Researcher: What surface does this 82-residue minibinder cover on its target, PRTRC system protein E from Sphingomonadales?

Target: MAKFNPNMLVPAEKQGNTSNARSAKEVLVANIDKQKHLFNNPEDDGKPTFKVDGDNVLFTLRVSNTALVLGQYEQDGVKADVREMQVPKAHFVEALDFLKDKVVAGEMDSQLAALDEKKQARVAKLRATRAAGKDKAKA

Starting binder: SEELEELIKGFSPKEQEQLRNQSRINRENLEKAGVSPEEAREIVLEALEEAKKEVAENGGKFPPALLFAFDFAVYLKVKERQ

Backbone model:
Amino acid sequence: MAKFNPNMLVPAEKQGNTSNARSAKEVLVANIDKQKHLFNNPEDDGKPTFKVDGDNVLFTLRVSNTALVLGQYEQDGVKADVREMQVPKAHFVEALDFLKDKVVAGEMDSQLAALDEKKQARVAKLRATRAAGKDKAKA
Amino acid sequence: SEELEELIKGFSPKEQEQLRNQSRINRENLEKAGVSPEEAREIVLEALEEAKKEVAENGGKFPPALLFAFDFAVYLKVKERQ
Repeated sequence: MAKFNPNMLVPAEKQGNTSNARSAKEVLVANIDKQKHLFNNPEDDGKPTFKVDGDNVLFTLRVSNTALVLGQYEQDGVKADVREMQVPKAHFVEALDFLKDKVVAGEMDSQLAALDEKKQARVAKLRATRAAGKDKAKA
Repeated sequence: SEELEELIKGFSPKEQEQLRNQSRINRENLEKAGVSPEEAREIVLEALEEAKKEVAENGGKFPPALLFAFDFAVYLKVKERQ
């Protein structure tokens, strides 16, 4: 009895992709926890998004390789987004916990939704380009 | 309060309103967490004074937004009391 059916072949990526997706907020919280871990364990594997500069730490919070806006600076009516923060090294872990609490409270939700929307638009455009290439080949 | 008004009078009217609102929110949150009204007022005034100092001394290396510095200073003072 043949057990093989060509219609049962699926990409392994497809099987795992749809059931285990984390929200952008969950990813951000996990990323913050990872940065705390790397700061406390500098020899461990991972990509720090912080730099120790003397008694200070400079850092960003990132999702999908995009630094989040963490504050706004205004001088003489000119506003600028702040994505890189500086904090005394002694308070870095506390600053990350403080920012994590803000994320959990929903203060980053607008930015996270915008990033997800931009990501979905990029994926849809890529799929449309591939579909157009197939149709061209048939003509 | 008159202490709060003295701390904020050097800022624009819009900034003063933001600081009054955030001061009120911070006090209310501390009181909900069991901090006495007098202690909550003291924590908020001290945190704002420290945040002003940090912003004034910030050569571009400390968070430039005064509201962020204020909230973080309140957070730190709560943590040190625990």

Modeller: A largely hydrophobic patch of helix and strands, which meets the binder's fourth helix. All structures and effects here are computed predictions, unverified by experiment. Each step modifies the parent sequence, the best binder so far.

Researcher: Do F72V and Y75V weaken or strengthen binding?

Modeller: They greatly weaken predicted binding, leaving no reliable pose. Both rings pack against target E94 and F98 in the parent sequence, and valine is probably too short to substitute.

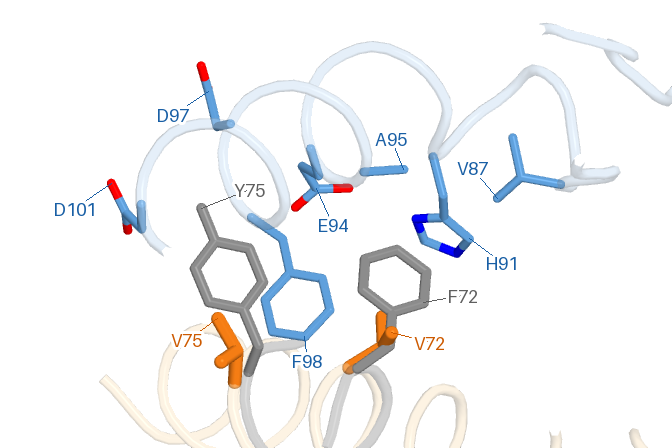
F72V and Y75V overlaid on the earlier pose near target E94 and F98, with old side chains gray, new ones orange and target residues blue. Throughout, dashed lines are the polar contacts of just the one model drawn; the text counts only contacts that most of the models share.

Researcher: Would you expect P64Y and Y75M to destabilise the complex?

Modeller: Yes, severe destabilisation is predicted, with placement uncertain. Binder P64 rests against target Y73 and V82, where tyrosine may be too bulky, while Y75M removes a ring from target F98.

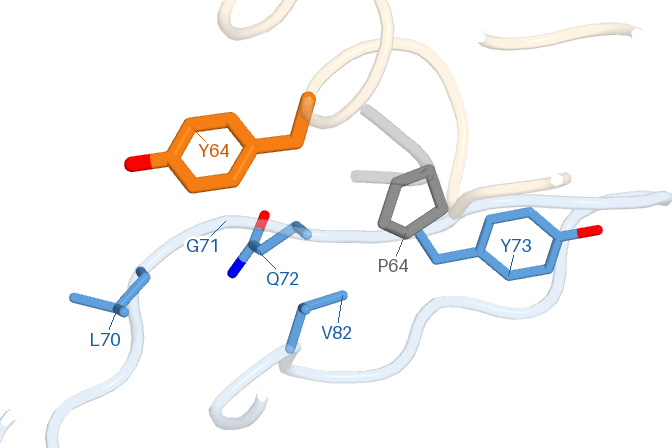
P64Y overlaid on the earlier pose near target Y73 and V82.

Researcher: How does the K61A, P63A, F68L variant bind compared with the parent sequence?

Modeller: More weakly, in the prediction, and without a dependable pose. Of these binder residues only F68 has steady contacts, with target M85, F98 and L99, so leucine may underfill that hydrophobic site.

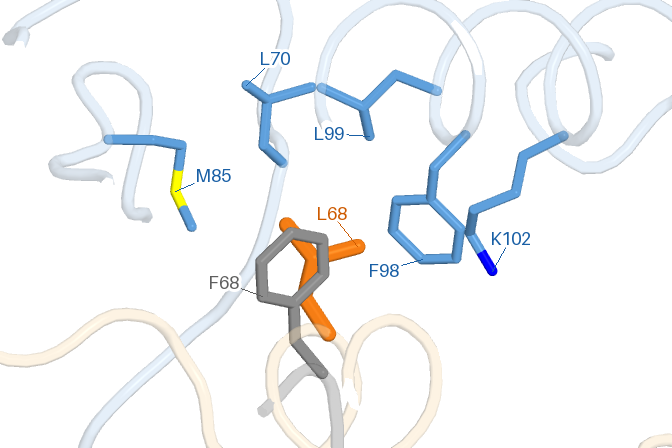
F68L beside target M85, F98 and L99.

Researcher: Do F62V, D71Q and Y75L weaken or strengthen binding?

Modeller: Predicted binding weakens sharply, and no clear pose emerges. Binder D71 and Y75 both lie against target F98, so disturbing that packing is a plausible cause.

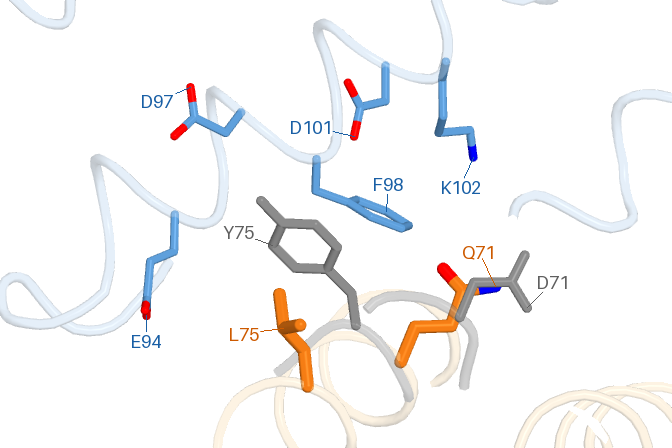
Y75L and D71Q near target E94, F98 and D101.

Researcher: Would K61L, P64S and L76F destabilise the complex?

Modeller: Yes, probably severely, and the new contacts are uncertain. Serine gives up proline's ring beside target Y73, and phenylalanine may crowd target H91 and E94, where leucine fits.

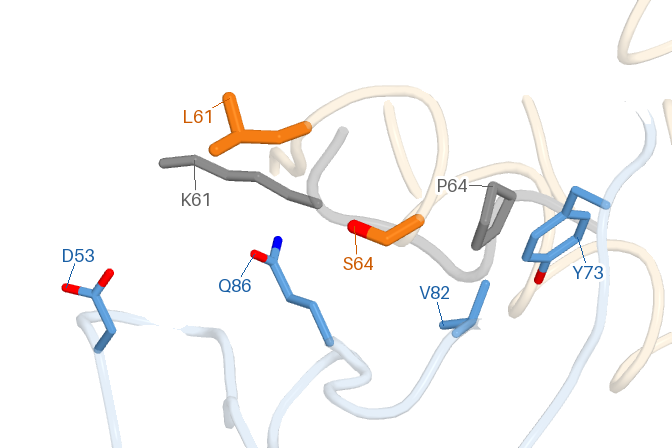
P64S and K61L with target Y73, V82 and Q86.

Researcher: Describe binding with Q22E, I25Q, N58S and D71I.

Modeller: It is computed to be far weaker, with no trustworthy placement. Only binder D71 has a steady partner beforehand, target F98. Branched isoleucine may fit poorly there, though its effect isn't isolated.

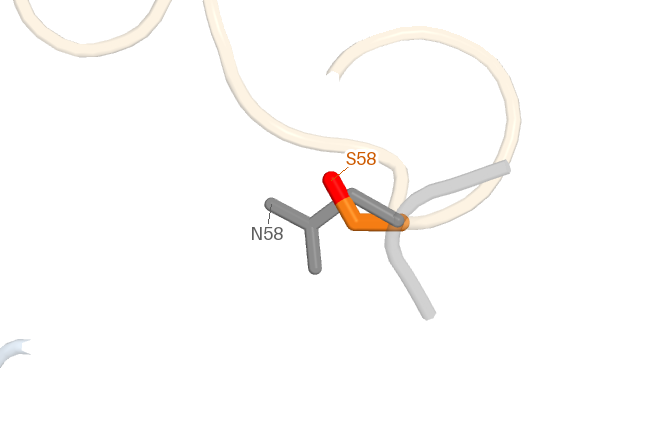
N58S overlaid on the earlier pose, with no target residue close enough to draw.

Researcher: Do A65H and F68M weaken or strengthen binding?

Modeller: They weaken modelled binding and leave the pose unresolved. Binder A65 lacks steady contacts, and flexible methionine may be a poor substitute for a flat ring against target M85, F98 and L99. The starting binder remains the parent sequence.

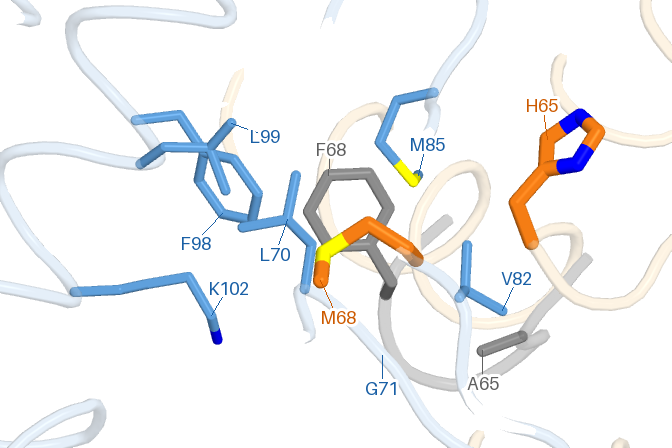
F68M and A65H near target G71, M85 and F98.

Researcher: Would you expect K14E and N58S to destabilise the complex?

Modeller: No, it is likely stabilised, and both replacements carry forward. Neither original residue has steady contacts. Now binder S58 grazes target Q86, while binder E14 packs against target Q75 and hydrogen-bonds to the backbone of target D76. That bond may outweigh repulsion between the two acidic side chains.

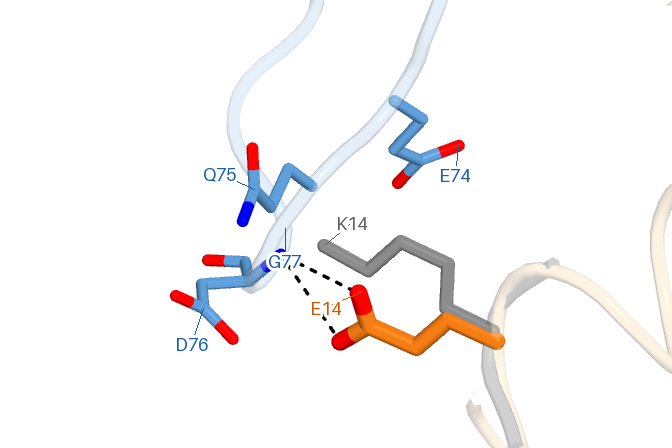
K14E near target Q75 and D76, with the old binder overlaid on the new pose.

Researcher: How does binding compare after F62Y, A65S, L67D and L76V?

Modeller: It is predicted to be weaker. Binder Y62 gains packing with target E84, but the pose moves and binder P64 loses target Y73. The shorter binder V76 only brushes target H91 and E94, and L67D gives up a light contact with target Q72. Lost packing probably dominates.

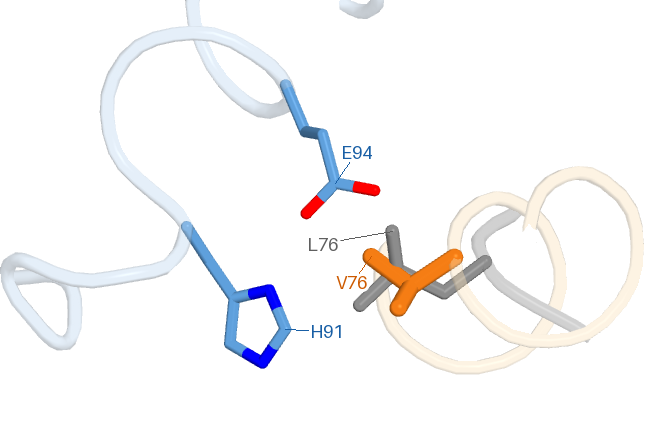
L76V beside target H91 and E94.

Researcher: Do Q22E, F72L and E80A weaken or strengthen binding?

Modeller: They greatly strengthen predicted binding and join the parent sequence. Binder L72 keeps target E94, A95 and F98 but releases target H91, as does binder L76. In the shifted pose, binder E54 hydrogen-bonds to that histidine, binder E14 bonds to the target G77 backbone, and binder Q18 packs against target E74.

Leucine may allow this reseating while retaining reach that valine lacks. The other replacements make no steady contact but could contribute indirectly.

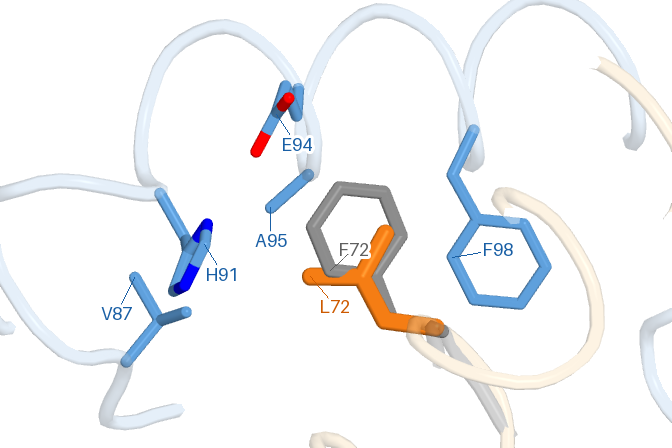
F72L near target H91, E94, A95 and F98, with the old binder overlaid on the new pose.

Researcher: Would E14N, N29A and S58M destabilise the complex?

Modeller: No, stability likely stays about the same, so the parent sequence stands. The pose shifts, and E14N loses hydrogen bonds to the backbone of target D76 and G77. S58M trades a backbone hydrogen bond with target N56 for packing against target N56, Q86, V87 and P88, perhaps compensating.

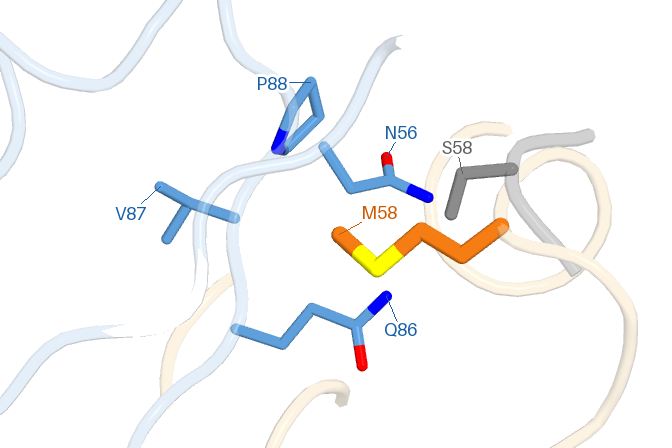
S58M near target N56, Q86 and P88, with the old binder overlaid on the new pose.

Researcher: Describe binding with S58D, P64T, F68K and Y75L.

Modeller: It is predicted to be far weaker, without a credible pose. Binder F68 sits among target F59, M85, V87, A95, F98 and L99, where burying lysine's charge should be costly. Y75L also removes the hydroxyl that can bond to target D101.

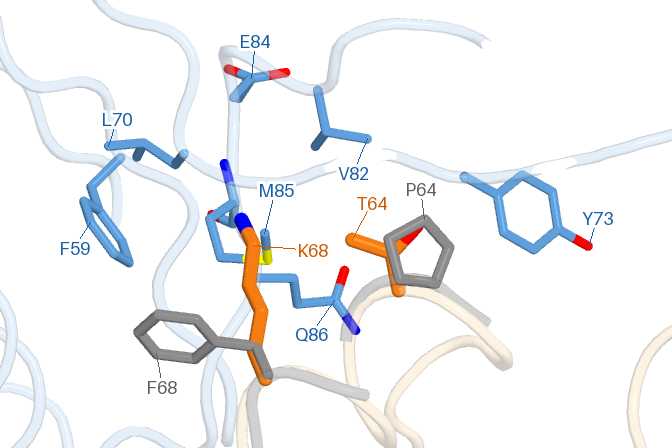
F68K and P64T overlaid on the earlier pose near target F59, Y73 and M85.

Researcher: Do E14W, N21L, E22D and F68Y weaken or strengthen binding?

Modeller: They greatly weaken computed binding. Binder Y68 keeps the hydrophobic contacts and adds a hydrogen bond to the target A95 backbone, which may not repay burying a hydroxyl. Meanwhile the pose moves, binder Q18 loses its packing, and E14W exchanges bonds to the target backbone for packing against target Y73 and E74. Either site could be responsible.

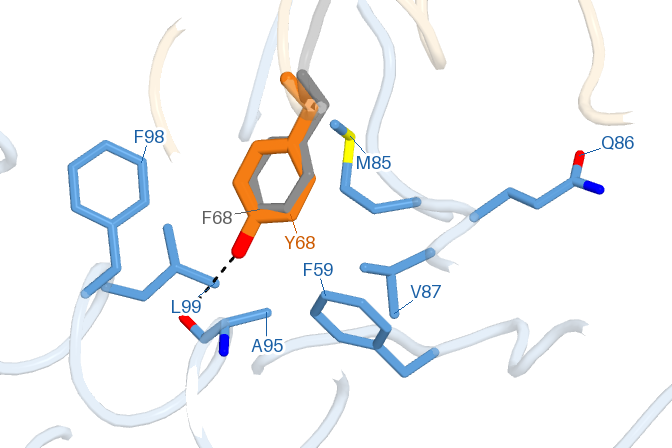
F68Y among target F59, M85, A95 and F98.

Researcher: Would you expect Q18N, K52I and P63I to destabilise the complex?

Modeller: No, predicted stability holds roughly steady, and they aren't kept. Binder N18 preserves glutamine's bond to the target E74 backbone, and binder I63 meets target Y73 as proline does. The pose shifts, costing binder E14 its bond to target G77.

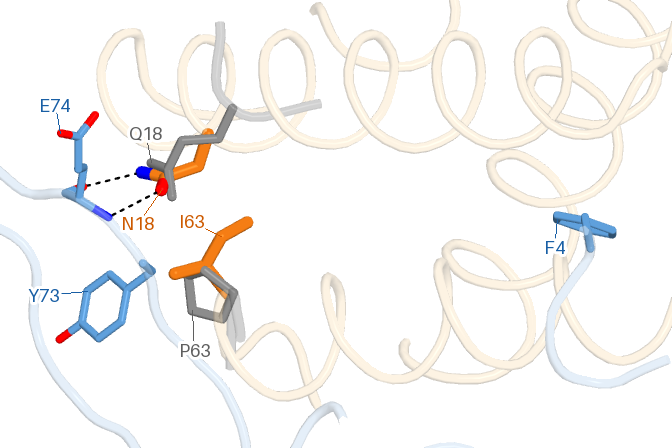
Q18N and P63I beside target Y73 and E74.

Researcher: How does the Q18N, E57A, F62G, P63I variant compare?

Modeller: It is predicted to bind more tightly and becomes the parent sequence. Binder N18 and I63 behave as before, and the target G77 bond again disappears, which points to E57A or F62G. Binder A57 skims target D55, and binder S58 now packs against it. F62G drops a faint contact with target Q86, while the backbone of binder K61 gains a hydrogen bond to that residue. Glycine's flexibility may let the loop settle there.

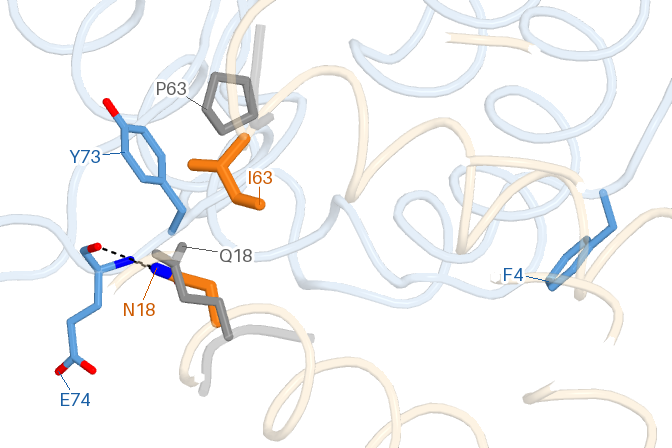
Q18N and P63I with target F4, Y73 and E74.

Researcher: Do I25K, R27Q and K52I weaken or strengthen binding?

Modeller: Neither; predicted binding is about level, so the parent sequence stays. These positions have no steady target contact before or after.

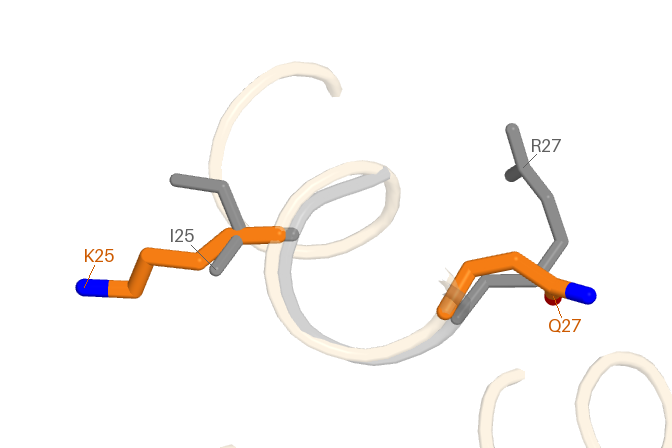
I25K and R27Q, with no target residue near enough to draw.

Researcher: Would G60D, K61H and Y75R destabilise the complex?

Modeller: Yes, a large loss of stability is expected. Binder R75 still packs against target F98 and D101, forming a salt bridge with the latter in place of tyrosine's hydrogen bond. However, binder H61 lacks the backbone bond to target Q86, and binder S58 loses its packing with target D55. The altered loop, the missing aromatic ring or both may outweigh the charge pairing.

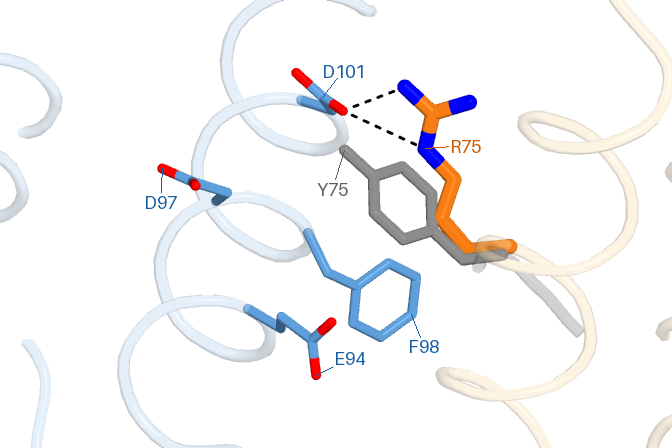
Y75R beside target F98 and D101.

Researcher: Which design is best overall?

Modeller: The one carrying K14E, Q18N, Q22E, E57A, N58S, F62G, P63I, F72L and E80A. It is predicted to bind far better than the start, with a confidently modelled interface.

Final binder: SEELEELIKGFSPEEQENLRNESRINRENLEKAGVSPEEAREIVLEALEEAKKEVAASGGKGIPALLFAFDLAVYLKVKARQ

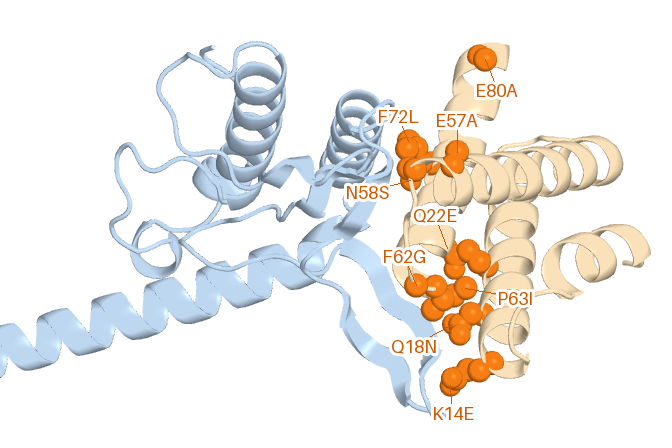
The final complex, with the target pale blue, the binder pale orange and side chains differing from the start as orange spheres.

Researcher: What does this target want from a binder?

Modeller: The predictions favor a hydrophobic centre around target F98: binder phenylalanine at 68, leucine at 72, and tyrosine at 75, which also hydrogen-bonds to target D101. Binder D71 and L76 flank these, while binder P64, L67 and isoleucine or proline at 63 cover target Y73.

Around that centre they favor hydrogen bonds: binder E14 and an amide at 18 to the target backbone, binder E54 to target H91, binder S58 to target N56, and a glycine-rich binder loop to target Q86.

They disfavor variants that replace binder P64, F68, D71, Y75 or L76, or put charge at 67. Because the replacements come in groups, those warnings are firmest where losses recur with different chemistry, especially at binder 68 and 75.